A nanobody against a Bacteroidales SKP1 component POZ domain protein

The most distinctive residue of this site was a glycine in one of the target's helices, where the lack of a side chain left the backbone open to a binder. The target was an SKP1 component POZ domain-containing protein from Bacteroidales, possibly a single domain of it, and the binder was a nanobody of 112 residues. All structures and binding outcomes here were predicted by computer, and none was measured.

Target sequence: MDNKRIIEMAVSDAMTEKPIEFEVGEKTFTVNPPTLGKMQVLSKYYLALEIDDKELGKHPQVESMRVCEAKTDIVCSLMAASTLDSREDLLNDDKIAELADFFKWNCKPSDFSLMLLALLTQVRYENFISSIRLAAILRQNKPK

Starting nanobody: EVQLVESGGGLVQAGGSLRLSCVASGITYGNLNLAWYRQPPGNERDWVATIMGGSIYYADSVKGRFTVSRDNAKNTLYLQMNSLEPEDTATYYCWDIFRDIWGQGTLVTVSS

Predicted starting complex, target first:
């Protein structure tokens, strides 16, 4: 089963709180529904990606490709952290960096942007990040 | 295997409202990552709105007038169109982002 079909099925399963599974090289990886602590770790990577929400809505695959090209290392770190679940692993910067490097050198470009899109569709990430961004913007732009 | 069917189009006067539906069939899950596009007569297809994951995005031209909602139990995406203008006249299509599948479209005509 190729990664495109696996991702299509996994996106549906994520909406029903099932894991996303994907393959890189000869290895299979799993993204489990996140705990609150995992969401906090992942939000740091999502913020660093500086995704253009307007372009993401308009041309999701084009924006995903742009982010993958401009922020390759951060996307790989997000993918790496997304496959980890324990507090120990999620706080282990060296483990995340090593796994991110593996993704960088083994992931096909077409699969790479689709996997970022799949991660972006996980139910609470975008809502959580959007709420934090909006609160910060409204605080900065509040009338004097 | 997955098919998208739009409905709810028709003739409406300027200032009026219309609600479009996109029903997904062949689905084994409840959530959809879908977008609405429209093609005015003789023109290119324009983006209208997207629902992807937990986020909803709108084109500037429809923001505040159009609202997207989703009924997961019915595998249906809705587009509520208010304050319609003649420039909103188009065939409206729903698109599945990950499967790259388009519906057949539903025609909306807004008369002045």
């Amino acid at each position: 089963m190729d990664n495109k079909r696996i991702i299509e099925m996994a996106v549906s399963d994520a909406m029903t709180e099932k894991p996303i599974e994907f393959e890189v090289g000869e290895k299979t990886f799993t993204v489990n529904p996140p705990t609150l602590g995992k969401m906090q770790v992942l939000s740091k990577y999502y913020l660093a990606l500086e995704i253009d929400d307007k372009e993401l809505g308009k041309h999701p695959q084009v924006e995903s490709m742009r982010v993958c090209e401009a922020k390759t290392d951060i996307v790989c770190s997000l993918m790496a952290a997304s496959t980890l679940d324990s507090r120990e692993d999620l706080l282990n910067d060296d483990k995340i960096a090593e796994l991110a490097d593996f993704f960088k050198w083994n992931c096909k470009p077409s699969d790479f942007s689709l996997m970022l899109l799949a991660l972006l569709t996980q139910v609470r990430y975008e809502n959580f990040i959007s709420s934090i961004r909006l609160a910060a913007i409204l605080r900065q732009n509040k009338p004097k | 295997e997955v098919q998208l069917v739009e409905s709810g189009g028709g003739l409406v006067q300027a200032g009026g409202s219309l609600r479009l539906s996109c029903v997904a069939s062949g689905i084994t899950y409840g959530n959809l990552n879908l977008a609405w596009y429209r093609q005015p007569p003789g023109n290119e297809r324009d983006w209208v709105a997207t629902i992807m994951g937990g986020s909803i995005y709108y084109a500037d031209s429809v923001k505040g007038r159009f609202t997207v909602s989703r009924d997961n139990a019915k595998n249906t995406l809705y587009l509520q169109m208010n304050s319609l203008e003649p420039e909103d006249t188009a065939t409206y299509y729903c698109w599945d982002i990950f499967r790259d599948i388009w519906g057949q479209g539903t025609l909306v005509t807004v008369s002045s």

Numbering runs sequentially along each chain and follows no antibody scheme. In the starting model, the nanobody's Trp47 and Thr50 hydrogen-bonded to the backbone of that glycine, target Gly57, and its Tyr37 to the backbone of target Lys58. In CDR3, Trp95 and Ile97 rested on target Pro60, while Phe98 lay against a largely hydrophobic patch including target Leu117 and Ala118. Each mutant was compared with its parent sequence, the best design up to that point.

The first mutant combined Tyr29→Gly in CDR1 with Ser55→Asn in CDR2. The tyrosine had leaned on target Ser12 and the serine on target Glu126. The prediction was a better binder, and both mutations were kept. Gly29 made almost no contact, but Asn55 hydrogen-bonded to the backbone of target Val123 and Tyr125 and lay against Arg124. An amide suits exposed main chain, so the asparagine was the likelier contributor, although the mutations were not separated.

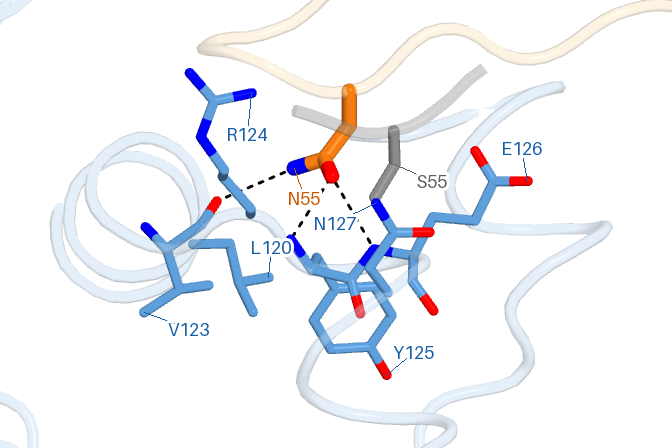
Ser55→Asn near target Val123, Arg124 and Tyr125, with the old side chain gray, the new one orange and target residues blue. Each close-up shows one of several predicted models, with close polar atoms joined by dashes; the text counts only contacts that most of the models share.

Next came Met52→Leu and Ile56→Leu, both in CDR2. The methionine had contacted target Leu56 and Leu117, whereas the isoleucine only grazed Glu126. Predicted binding moved upward, and this pair also entered the parent sequence. Leu52 touched target Leu56 and Thr121, the nanobody's own Leu56 stayed peripheral, and Asn55 no longer rested against target Tyr125. A less flexible hydrophobic side chain at 52 may have helped, but the contacts did not clearly explain the gain.

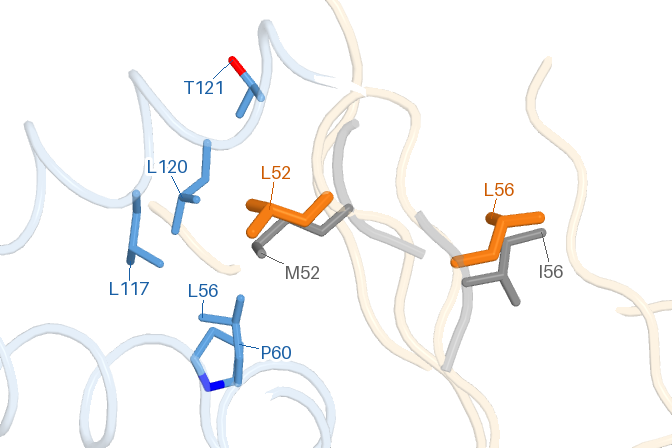
Met52→Leu and Ile56→Leu, with target Leu56, Leu117 and Thr121.

Thr50→Tyr and Tyr57→Gln altered two CDR2 residues that sat against target Gly57, with the threonine also bonding to its backbone and the tyrosine reaching Glu126. The substitutions were predicted to reduce affinity sharply. No reliable binding mode emerged. A bulky ring at 50 might have crowded the helix, or glutamine might have covered it poorly.

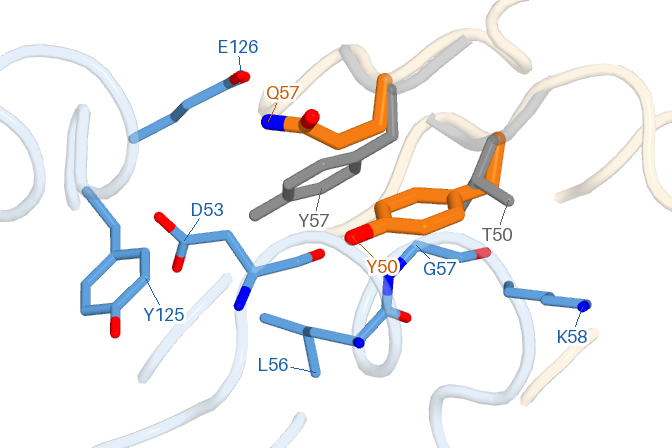
Tyr57→Gln and Thr50→Tyr laid onto the parent's pose, near target Asp53, Gly57 and Glu126.

Another mutant paired Tyr57→Gly with Asp100→Leu, exchanging the ring over target Gly57 and a CDR3 aspartate that just brushed Gln61. With these in place, the target was predicted to be engaged far worse than by the parent sequence. The nanobody could not be placed with confidence. Since the aspartate had made so little contact, the missing ring was the stronger suspect.

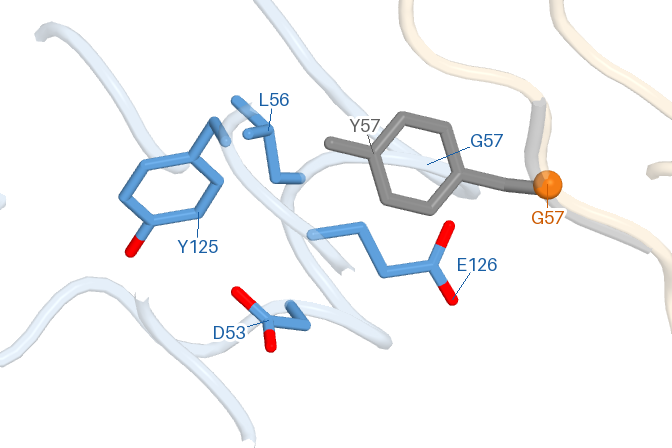
Tyr57→Gly laid onto the parent's pose, near target Leu56, Gly57 and Glu126.

Tyr57→Asn was then tried with Phe98→Leu. The tyrosine had covered target Gly57 and Glu126, and the phenylalanine had met Leu114, Leu117, Ala118 and Thr121. The pair was expected to lower affinity greatly. Again there was no trustworthy pose from which to read contacts, though both mutations removed an aromatic ring from the interface.

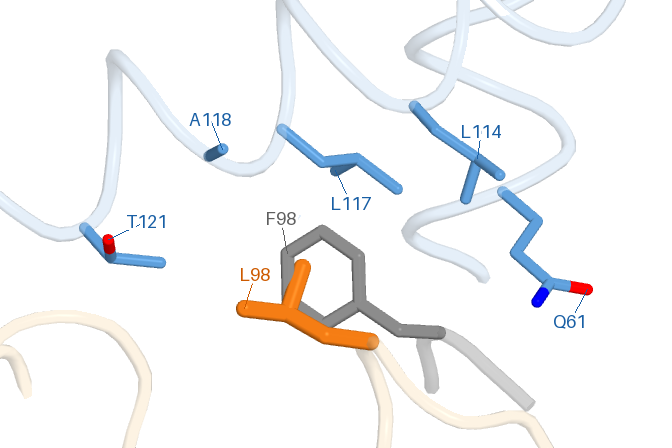
Phe98→Leu, with target Leu114, Leu117, Ala118 and Thr121.

Phe98→Leu was also made alone, changing only the residue on that helical patch. The result was a worse predicted binder. The pose shifted, and Leu98 touched target Val11, Leu114 and Leu117 but not Ala118 or Thr121. Hydrophobicity alone was apparently not enough, and the patch seemed to favor the breadth of a ring. The milder loss also suggested that Asn57 had added to the previous mutant's trouble.

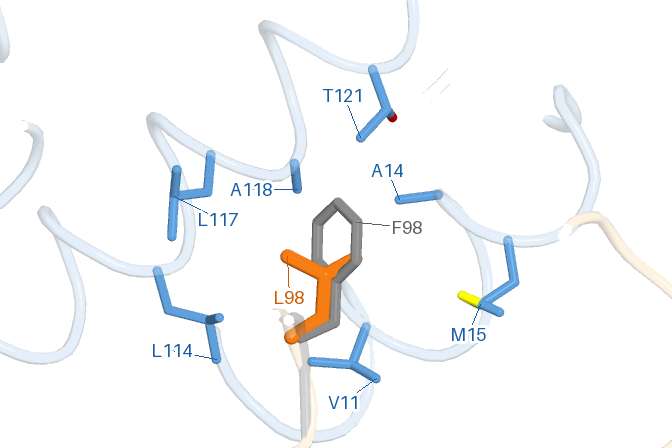
Phe98→Leu near target Val11, Leu114 and Leu117, with the old binder laid onto the new pose.

Asn33→Gly in CDR1 and Gly53→Arg in CDR2 replaced residues that each skimmed target Thr121. The computed direction of binding was downward. Gly33 had no stable contact, while Arg53 reached target Glu17, Thr121 and Gln122. In a shifted pose, the nanobody's Leu32 met target Ala118 and its Tyr57 hydrogen-bonded to target Asp53, but Asn55 lost its bonds to the Val123 and Tyr125 backbone. The new contacts presumably did not repay that loss.

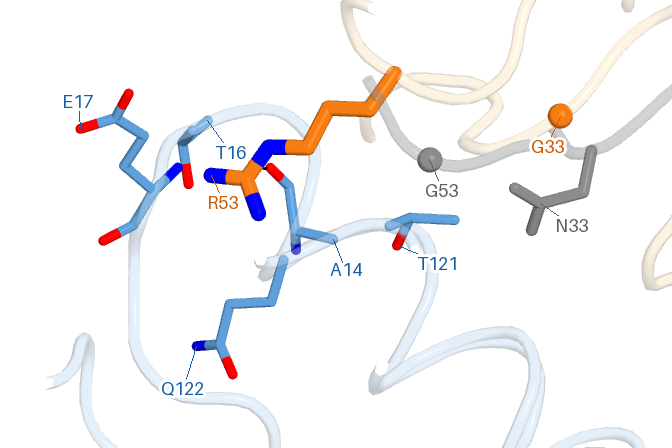
Gly53→Arg and Asn33→Gly, with target Glu17, Thr121 and Gln122.

Gly29→Phe, at a position that scarcely reached target Lys18, was combined with Phe98→Leu on the patch around Leu117. These substitutions reduced predicted affinity by a large margin. Phe29 gained no real contact, the pose moved, Leu98 retained only target Leu117, and Asn55 lost its bond to Val123. The loss exceeded that from Leu98 alone, so Phe29 probably added a cost, though its own contacts did not show why.

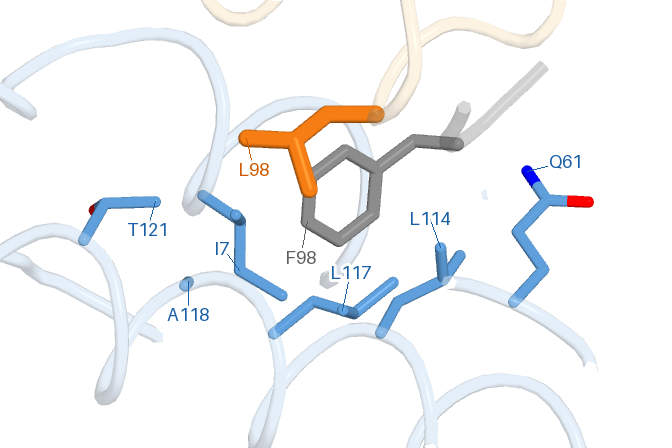
Phe98→Leu, with target Leu114, Leu117 and Thr121.

Gly54→Arg in CDR2 came with Ile97→Tyr in CDR3. The glycine had lightly touched target Thr121 and Arg124, and the isoleucine had rested on Pro60 while its backbone bonded to Gln61. In the prediction, this mutant engaged the target far less well than the parent sequence. Tyr97 preserved both interactions, but Trp95 came off target Pro60 and Phe98 off Thr121. Arg54 lay against the like charge of target Arg124. Crowding at either position could have been responsible, perhaps aggravated by repulsion.

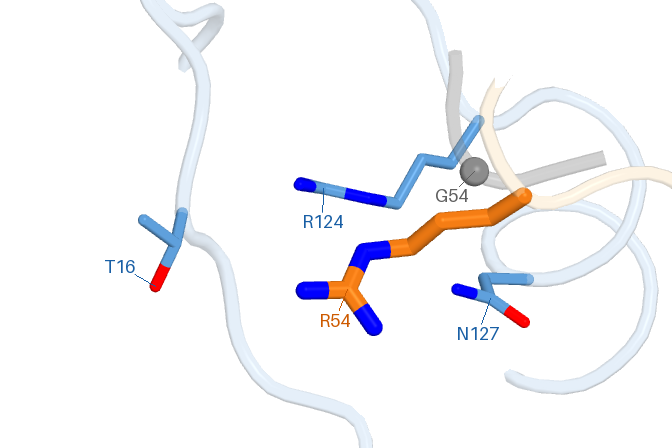
Gly54→Arg, with target Thr16, Arg124 and Asn127.

Asn33→Thr and Gly54→Asp changed residues with only glancing contacts, to target Thr121 and, for the glycine, Arg124. Together they were expected to lower affinity severely. Asp54 formed a salt bridge with target Arg124, Thr33 stayed marginal, and the pose shifted, bringing Phe98 onto target Val11. Both charges had now accompanied large losses at 54, hinting that room or backbone shape mattered more than charge, although neither was tested alone.

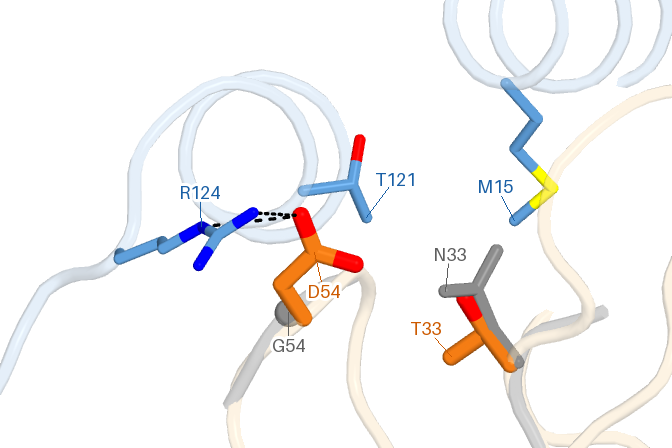
Gly54→Asp and Asn33→Thr near target Met15, Thr121 and Arg124, with the old binder laid onto the new pose.

Gly54→Ser altered the same glycine beside target Thr121 and Arg124, this time by itself. There was essentially no change in predicted binding, and the parent sequence kept its glycine. Ser54 rested against target Arg124, so a small neutral side chain seemed to fit without adding anything.

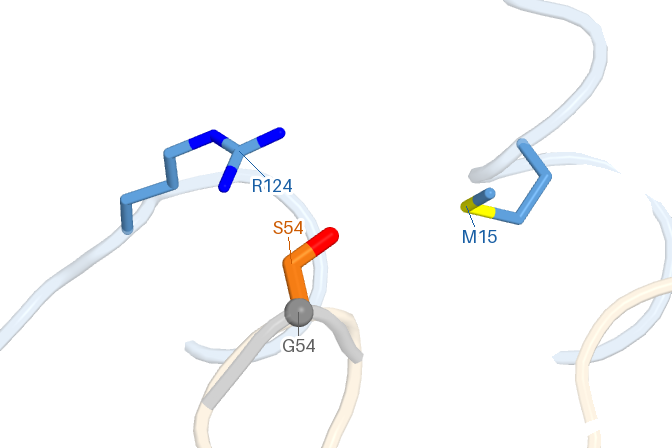
Gly54→Ser near target Met15 and Arg124, with the old binder laid onto the new pose.

Tyr57→Trp was another single mutation, of the residue lying on target Gly57 and Glu126. Modelled binding went upward, and the tryptophan joined the parent sequence. Trp57 spread across target Asp53, Leu56 and Gly57, with hydrogen bonds to the backbone and side chain of Asp53, while Leu52 gave up its contact with target Leu56. The indole probably suited this spot by offering both a broad face for the helix and an NH donor. That reading also fitted the poor results with glutamine, glycine and asparagine here.

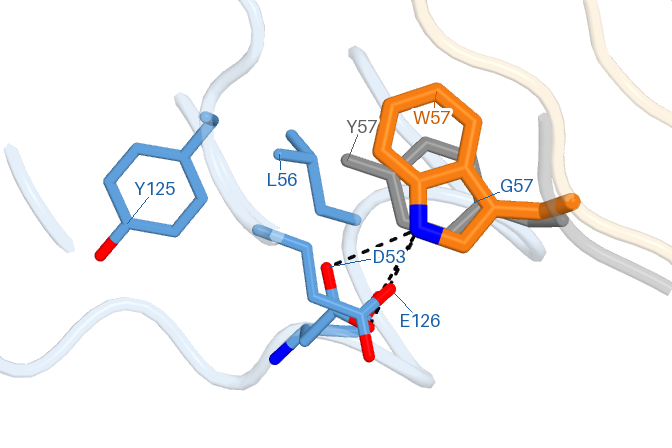
Tyr57→Trp, with target Asp53, Leu56 and Gly57.

Asn55→Leu and Trp57→Thr followed. In this parent sequence the asparagine had bonded to the backbone of target Leu120, Val123 and Tyr125, and the tryptophan had covered Asp53, Leu56 and Gly57. The substitutions were predicted to reduce affinity drastically. Leu55, whose side chain cannot hydrogen-bond, touched target Leu56 instead, and Thr57 hardly reached the helix. As the pose shifted, Trp47 met target Lys54 and Leu52 regained target Leu56, but Trp95 left Gln61. Losing both CDR2 anchors was the likely cause.

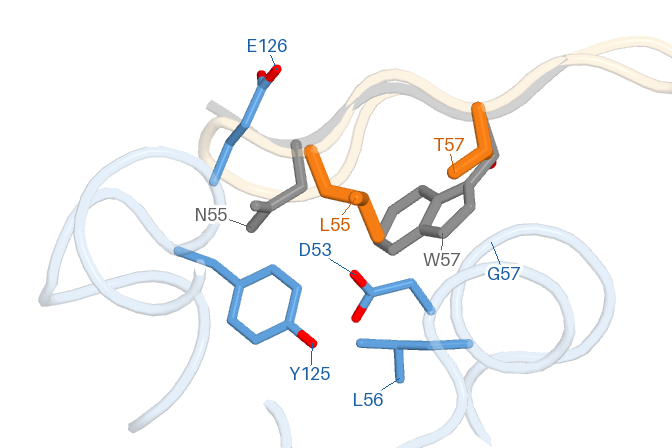
Asn55→Leu and Trp57→Thr near target Asp53, Leu56 and Tyr125, with the old binder laid onto the new pose.

Gly53→Glu and Gly54→Met changed adjacent CDR2 glycines, the first of which had grazed target Thr121 while the second bonded to Arg124 through its backbone. The modelled mutant engaged the target much worse than the parent sequence. Glu53 lay against target Thr121 and Met54 against Arg124, but the pose moved and that backbone bond disappeared. Asn55 also lost target Leu120, and Phe98 lost Leu114. This stretch probably needed small residues to seat Asn55.

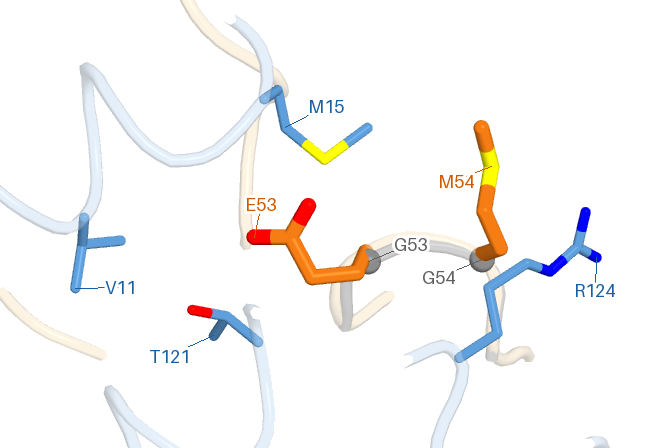
Gly54→Met and Gly53→Glu near target Thr121 and Arg124, with the old binder laid onto the new pose.

Gly30→Trp in CDR1 was paired with Trp57→Thr. The glycine had been just within reach of target Lys18, and the tryptophan had lain along Asp53, Leu56 and Gly57. These mutations were expected to lower affinity steeply. No dependable pose was found. Removing the ring at 57 was a plausible cause, but a cost from Trp30 could not be excluded.

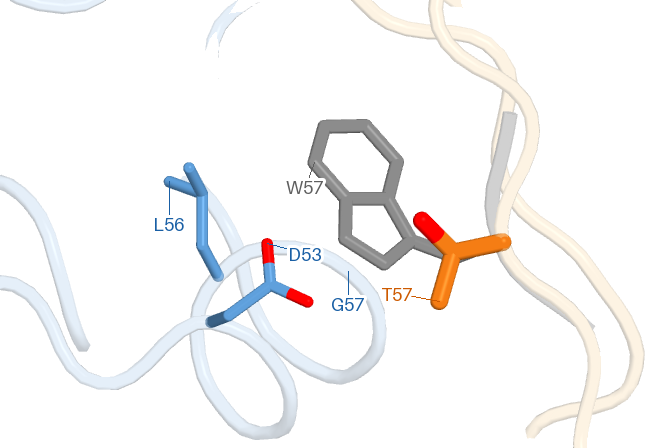
Trp57→Thr laid onto the parent's pose, with target Asp53, Leu56 and Gly57.

The best design overall carried Tyr29→Gly, Met52→Leu, Ser55→Asn, Ile56→Leu and Tyr57→Trp. Its predicted binding was far better than that of the starting nanobody, and its interface was modelled with confidence.

Final nanobody: EVQLVESGGGLVQAGGSLRLSCVASGITGGNLNLAWYRQPPGNERDWVATILGGNLWYADSVKGRFTVSRDNAKNTLYLQMNSLEPEDTATYYCWDIFRDIWGQGTLVTVSS

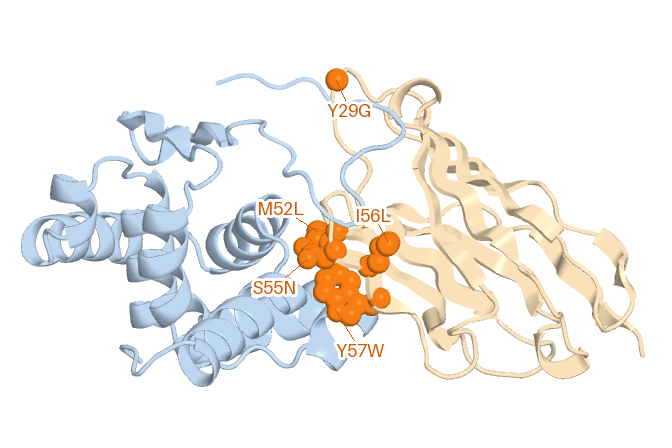
The final complex, with the target pale blue, the binder pale orange and the side chains that differ from the start as orange spheres.

The predictions favored a large aromatic at binder position 57, best of all tryptophan, over target Asp53, Leu56 and Gly57. They preferred phenylalanine to leucine at 98, against target Leu114, Leu117, Ala118 and Thr121. Those two preferences rested on single mutations. Paired mutations also supported asparagine at 55, bonding to the backbone of target Leu120, Val123 and Tyr125, and leucine at 52 beside target Thr121. The binder's Tyr37, Trp47 and Thr50 held the backbone of target Gly57 and Lys58, and its Trp95 and Ile97 covered target Pro60 and Gln61, although these positions were varied little or not at all.

The models favored keeping glycine at binder positions 53 and 54, with serine tolerated at 54. The changes to avoid, on these predictions, were giving up the ring at 57 or 98 and putting larger or charged side chains in place of those glycines, even when one offered a salt bridge to target Arg124.